Engineer: This site asks a binder to satisfy the backbone of a strand, cover nonpolar helical surface and accommodate several glutamates, all at once. It belongs to a RelE/ParE family toxin from a type II toxin-antitoxin system of Planctomycetota.

The target is: MAQLRWSLQAAQDLEDICEFLARNSPQFACVFAQRAMTIIESIPDQPRLGSIVPEYNRPELRERLLYNYRIIYRLHGETVQIVTITHGARLLASDLLSEDG

The starting nanobody is: QVQLQESGGGLVQAGGSLRLSCAASGNISGILFMGWYRQAPGKEREFVAGIVGSGTSYADSVKGRFTISRDNAKNTVYLQMNSLKPEDTAVYYCAAKLIVESGRYWGQGTQVTVSS

A model of the two together, with the target as the first chain:
């Protein structure tokens, strides 16, 4: 089973999304957080289940979908790193693939 | 309300080790994040290490030297700090973030001083 790591960006992204959602619906923010964590905690068991991120087309860069958000993660040896959680229409910055935390 | 109680700071020689603890109490079921920040004199508070669920995150400056862990039965997170350097001297703050509340809960801080 692979180790689960969070980039600083991904941790901040999850917090920001939850705060945004909670302003309109605290109930939905909790539902979102719970479902996001269920997906993320499952990734180490089946790391290649997520689709290859089409913007980069690299087999180690994968995504899972939750509502209108993309949970983007990178496979590196025995580590799954959550890279970012971003809205589906957003372009990925080129520096997201650099090694952070 | 979440209360954070820190312990384990102190004075240590360079190359030494120290273990910080942070016990959380109160309404802790909605905690999304727990972790550690530090602030050296004249510098901005900076992230050190954190836990989200079973996953961890580390600042580059401490990766390989510090290890964060959690004891869920005690609602306590630990920061094992090895190979300490004078540059690690700072006040270390425990932090927690809830899913639905803006902002972070902070401990009072514990001083870590690494002498050369």
């Amino acid at each position: 089973m692979a180790q689960l790591r969070w980039s600083l960006q991904a941790a901040q992204d999850l917090e920001d999304i939850c705060e945004f959602l909670a302003r309109n619906s605290p109930q939905f923010a909790c539902v979102f957080a719970q479902r996001a964590m269920t997906i993320i905690e499952s990734i180490p068991d089946q790391p290649r289940l997520g689709s290859i991120v089409p913007e980069y087309n690299r087999p180690e860069l994968r995504e899972r979908l939750l509502y209108n958000y993309r949970i983007i993660y990178r496979l590196h040896g025995e580590t799954v790193q959550i890279v970012t959680i971003t809205h589906g229409a957003r372009l990925l910055a080129s520096d997201l693939l650099s090694e952070d935390g | 309300q979440v209360q954070l109680q820190e312990s384990g700071g102190g004075l240590v020689q360079a190359g030494g080790s120290l273990r910080l603890s942070c016990a959380a109490s109160g309404n802790i079921s909605g905690i999304l994040f727990m972790g550690w920040y530090r602030q050296a004199p004249g510098k901005e508070r900076e992230f050190v290490a954190g836990i989200v669920g079973s996953g961890t995150s580390y600042a580059d400056s401490v990766k390989g030297r510090f290890t964060i862990s959690r004891d869920n039965a005690k609602n306590t997170v630990y920061l094992q700090m090895n190979s300490l350097k004078p540059e690690d001297t700072a006040v270390y703050y425990c932090a927690a973030k809830l899913i639905v509340e803006s902002g972070r809960y902070w401990g009072q801080g514990t001083q870590v001083t690494v002498s050369s």

Numbering is sequential along each chain. Where do they meet?

Analyst: Every structure and binding effect here is computed rather than measured. The nanobody's CDR2 runs along the target strand from Leu4 to Trp6. Its CDR1 and CDR3 lie against the helices, and its framework Phe47 touches target Leu8.

Engineer: The first candidate changes threonine 56 to asparagine and serine 57 to leucine in CDR2, and serine 102 to phenylalanine in CDR3. What happens?

Analyst: The combination is predicted to boost binding and becomes the incumbent. Leu57 gives up serine's hydrogen bond to target Trp6 but packs against both Trp6 and Leu8. Phe102 rests on target Glu19, which serine only grazed. Asn56 keeps backbone pairing with target Trp6, though not Leu4. Added packing may explain the gain, but no single mutation can take credit yet.

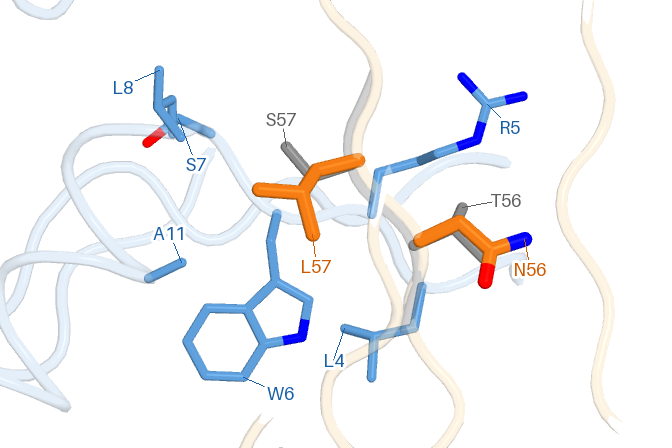
Threonine 56 to asparagine and serine 57 to leucine, with old side chains gray, new ones orange and target residues, including Trp6 and Leu8, blue. Throughout, dashed lines are the polar contacts of just the one model drawn; some don't hold up in repeat predictions, and the text doesn't count them.

Engineer: What about glycine 55 to methionine in CDR2, with isoleucine 99 to leucine and glutamate 101 to arginine in CDR3?

Analyst: The calculation strongly disfavors them. In the incumbent, Ile99 sits among target Cys18, Ala29, Cys30 and Ala33, while the other two hardly reach the target. The candidate has no reliable placement, so contacts cannot identify the cause.

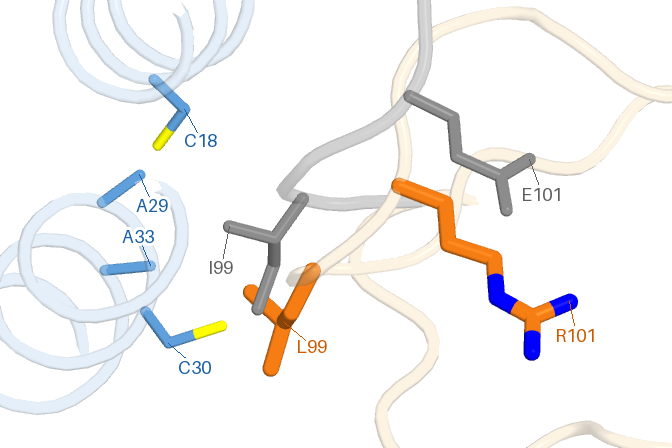
Isoleucine 99 to leucine and glutamate 101 to arginine, overlaid on the incumbent's pose, with target Cys18, Ala29, Cys30 and Ala33.

Engineer: And lysine 97 to arginine, in CDR3?

Analyst: That is expected to reduce affinity sharply. Arginine keeps the salt bridge to target Glu19 and adds one to Glu15, but binder Ile99 loses target Cys18 and Ala29. The bulkier charged group may disturb neighboring packing.

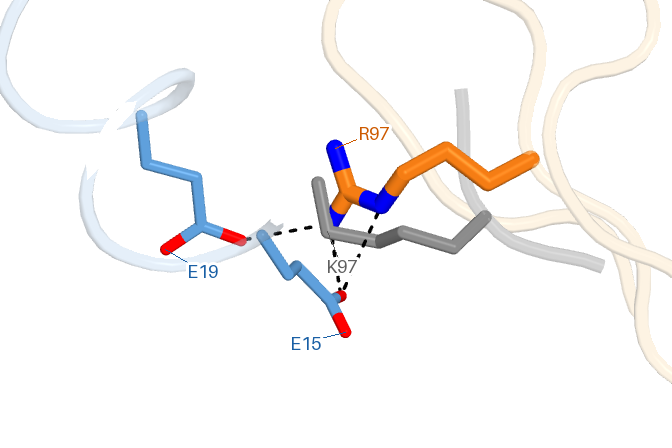
Lysine 97 to arginine beside target Glu15 and Glu19.

Engineer: How does valine 52 to isoleucine fare in CDR2?

Analyst: It is expected to enhance affinity and is carried forward. Ile52 retains the backbone hydrogen bond to target Trp6 and the packing against Trp6 and Met37, and now reaches Ala11. Its extra carbon plausibly fills a small nonpolar gap.

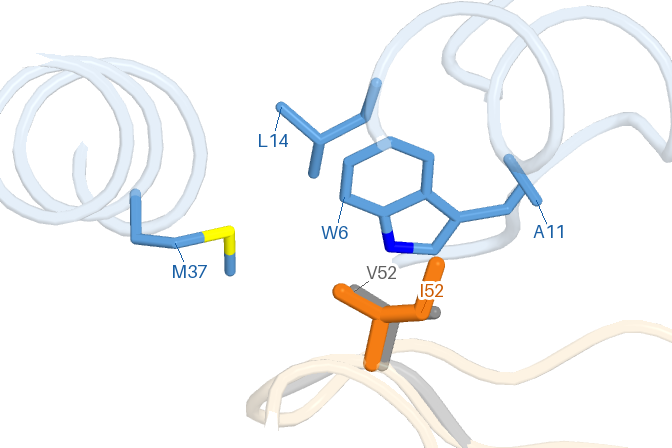
Valine 52 to isoleucine among target Trp6, Ala11, Leu14 and Met37.

Engineer: What does leucine 57 to alanine do?

Analyst: It is predicted to be strongly deleterious. Alanine still touches target Trp6 but falls short of Leu8, and binder Ile52 loses its backbone bond to Trp6. Leucine probably helps seat CDR2.

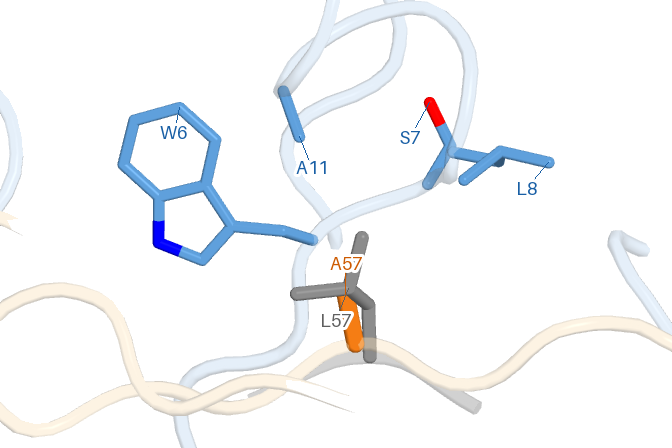
Leucine 57 to alanine near target Trp6 and Leu8.

Engineer: Suppose we combine glycine 53 to tryptophan in CDR2 with phenylalanine 102 to tyrosine and arginine 104 to lysine in CDR3?

Analyst: Binding is predicted to diminish greatly, and no dependable pose emerges. Gly53 lies close to target Met37 and Glu41, where tryptophan may not fit. However, Phe102's packing on target Glu19 and Arg104's salt bridge to Glu15 are also at stake.

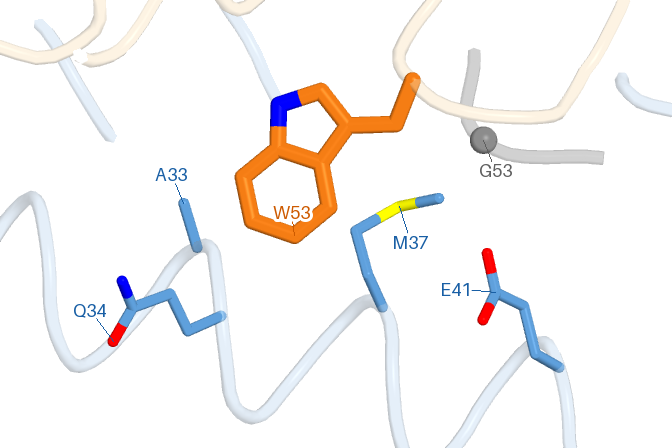
Glycine 53 to tryptophan near target Met37 and Glu41.

Engineer: And returning asparagine 56 to threonine?

Analyst: The calculation favors it, making this the incumbent. By this stage Asn56 pairs with the backbone of both target Leu4 and Trp6 and hydrogen-bonds to Arg5. Threonine keeps only the backbone pairing, so contacts do not explain the gain. Its branched side chain may better suit a strand conformation.

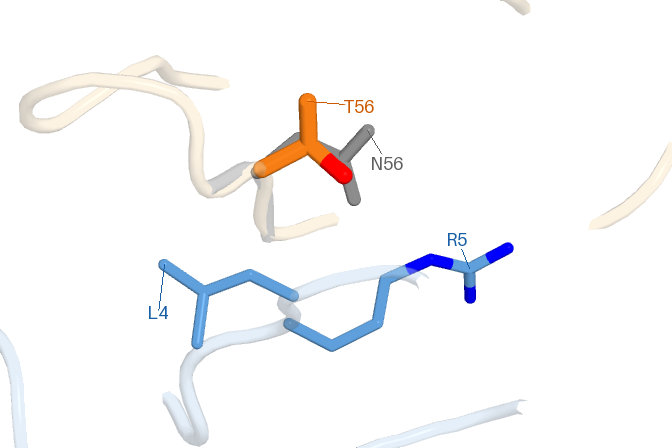
Asparagine 56 to threonine beside target Leu4 and Arg5.

Engineer: In CDR3, what of isoleucine 99 to proline, valine 100 to glycine and phenylalanine 102 to proline?

Analyst: Together they are expected to reduce affinity. Pro99 loses target Ala29, Gly100 gives up valine's packing on Ala22 and Pro26, and Pro102 only brushes Glu19. A new backbone bond from binder Gly103 to Glu19 apparently cannot offset the thinner coverage.

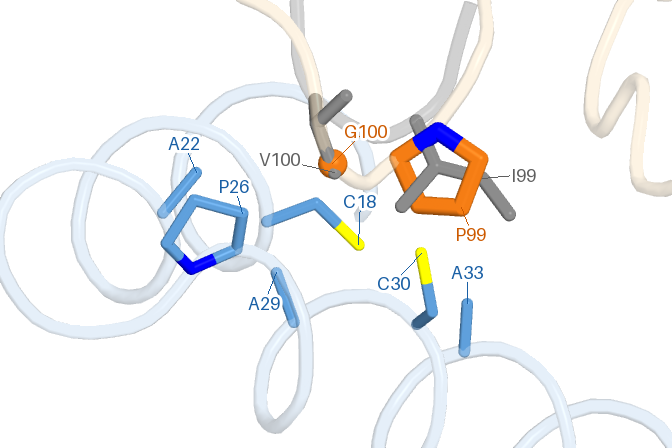
Isoleucine 99 to proline and valine 100 to glycine, facing target Ala22, Pro26 and Ala29.

Engineer: How about leucine 57 to serine, isoleucine 99 to proline and valine 100 to serine?

Analyst: This set is heavily disfavored by the calculation. Ser57 regains its hydrogen bond to the target's Trp6 backbone but loses Leu8, while Pro99 loses target Ala29 and Ser100 loses Ala22. Shedding nonpolar contact in both loops is the likely cost.

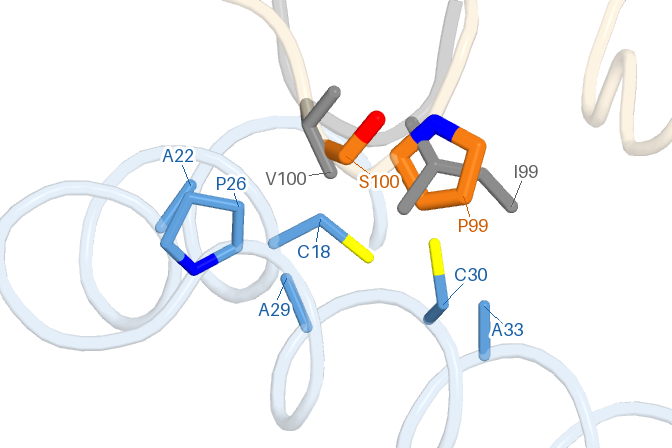
Isoleucine 99 to proline and valine 100 to serine, near target Ala22, Pro26 and Ala29.

Engineer: What follows from glycine 55 to serine?

Analyst: It is predicted to diminish binding substantially. Serine gains packing on target Trp6, yet the backbone bonds from binder Ile52 to Trp6 and from binder Thr56 to Leu4 disappear. Glycine may permit the turn that aligns CDR2 with the strand.

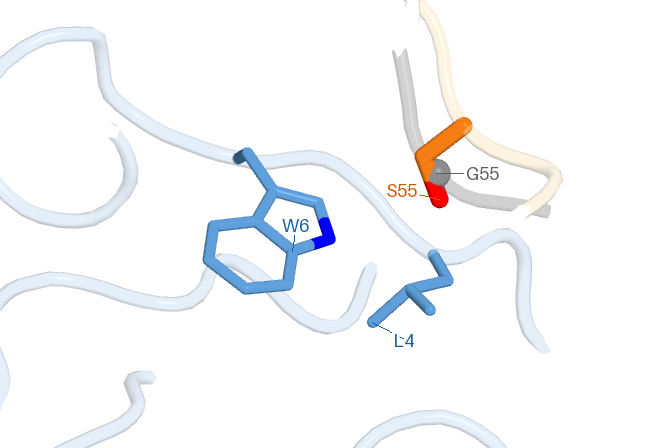
Glycine 55 to serine beside target Leu4 and Trp6.

Engineer: And isoleucine 52 to arginine?

Analyst: Expected affinity falls steeply. Arginine keeps isoleucine's contacts, adding a hydrogen bond to target Ala11 and a salt bridge to Glu15. But binder Leu32 leaves target Leu14 and Glu15. Crowding, or burying a charge in nonpolar surroundings, could outweigh the new bonds.

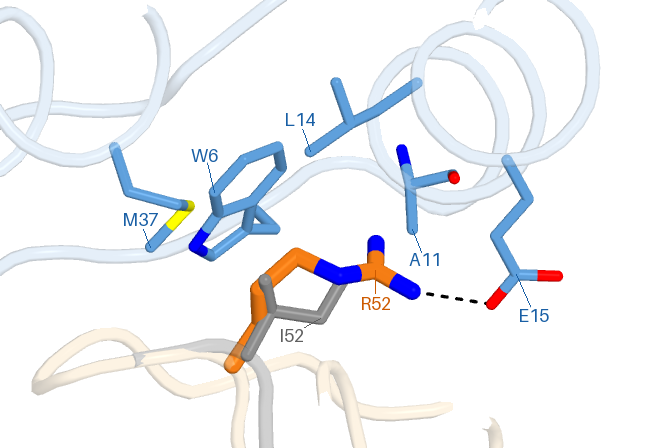
Isoleucine 52 to arginine among target Trp6, Ala11, Glu15 and Met37.

Engineer: What about leucine 57 to asparagine?

Analyst: The calculation strongly disfavors it. Asparagine still touches target Trp6 and Leu8 and adds a hydrogen bond to the Trp6 backbone. No lost contact explains this, but a polar amide may be costly to strip of water here.

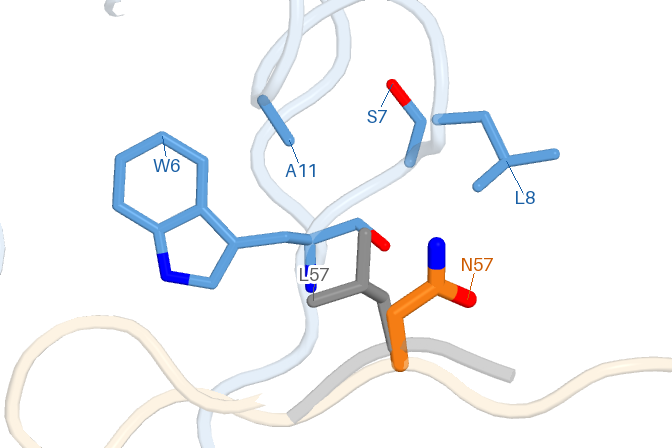
Leucine 57 to asparagine against target Trp6 and Leu8.

Engineer: How do lysine 97 to arginine, isoleucine 99 to proline and valine 100 to serine do together?

Analyst: They are predicted to be deleterious. Arg97 bridges to target Glu15 as well as Glu19, but Pro99 and Ser100 let go of target Ala29 and Ala22. The penalty is smaller than for Arg97 alone on an earlier incumbent, so these effects may not simply add.

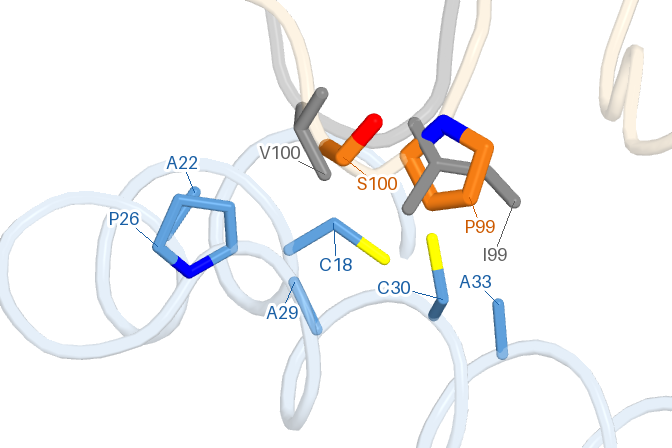
Isoleucine 99 to proline and valine 100 to serine, with target Cys18, Ala22, Pro26 and Ala29.

Engineer: Consider serine 54 to histidine in CDR2, with lysine 97 to arginine and arginine 104 to asparagine.

Analyst: That candidate is expected to reduce affinity greatly. His54 preserves serine's hydrogen bonding to target Glu41 and adds packing. However, Arg97 bridges to target Glu15 instead of Glu19, and Asn104 loses the Glu15 bridge without finding a stable partner. Poorer charge pairing may contribute, and histidine's own effect is unresolved.

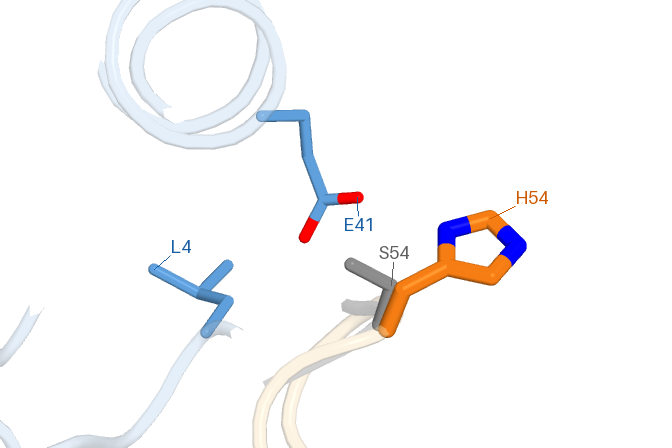
Serine 54 to histidine near target Leu4 and Glu41.

Engineer: And leucine 57 to phenylalanine?

Analyst: It is predicted to diminish binding sharply. The ring keeps target Trp6 and Leu8 and also reaches Ala11, so contacts alone give no reason. A rigid aromatic group may fit less comfortably than leucine.

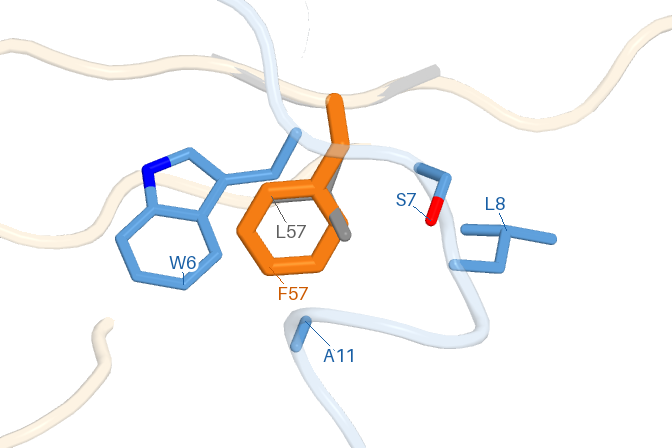
Leucine 57 to phenylalanine beside target Trp6, Leu8 and Ala11.

Engineer: In CDR1, what does leucine 32 to tyrosine do?

Analyst: The calculation disfavors it. Leucine rests on target Leu14 and Glu15, whereas tyrosine makes no lasting contact. Binder Ile52 also loses its backbone bond to target Trp6, suggesting that the larger residue shifts the interface.

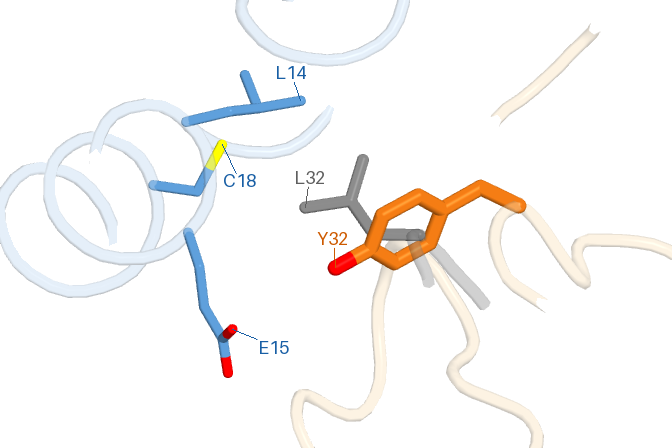
Leucine 32 to tyrosine near target Leu14, Glu15 and Cys18.

Engineer: What about glycine 53 to leucine, threonine 56 to aspartate and phenylalanine 102 to asparagine?

Analyst: These are predicted to be highly deleterious. Leu53 gains packing on target Trp6, Leu14, Ala36 and Met37, but Asp56 loses the strand pairing and Asn102 scarcely meets target Glu19. Binder Ser54 also loses its backbone bond to target Glu41, so CDR2 may be pushed out of alignment.

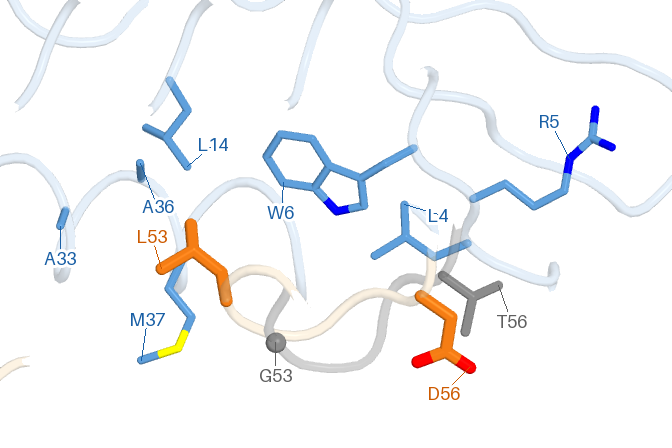
Glycine 53 to leucine and threonine 56 to aspartate, with target Leu4, Trp6, Leu14 and Met37.

Engineer: Which design comes out best overall?

Analyst: The one carrying valine 52 to isoleucine, serine 57 to leucine and serine 102 to phenylalanine, with Thr56 restored. The calculation strongly favors it over the start and models its interface confidently.

Its sequence is: QVQLQESGGGLVQAGGSLRLSCAASGNISGILFMGWYRQAPGKEREFVAGIIGSGTLYADSVKGRFTISRDNAKNTVYLQMNSLKPEDTAVYYCAAKLIVEFGRYWGQGTQVTVSS

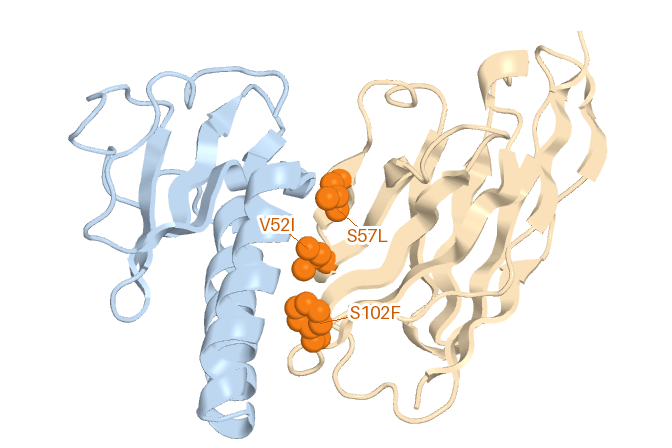
The final complex, with the target pale blue, the binder pale orange and side chains that differ from the start as orange spheres.

Engineer: So what does this target want from a binder?

Analyst: The predictions favor a CDR2 that pairs with the target strand through Thr56, bonds to target Glu41 through Ser54, and fits aliphatic side chains around target Trp6: isoleucine at 52 and leucine at 57. Glycine is preferred at 55, and possibly at 53, which changes only in combinations.

On the helices, they favor binder Leu32 against target Leu14 and binder Lys97 paired with Glu19. The binder's nonpolar Ile99, Val100 and Phe102 and its positive Arg104 also appear useful, though that evidence comes from combined mutations.

They disfavor small, polar or aromatic replacements at binder position 57, arginine at 52 or 97, and tyrosine at 32. Extra contacts are not expected to help when they cost the strand pairing or the packing nearby.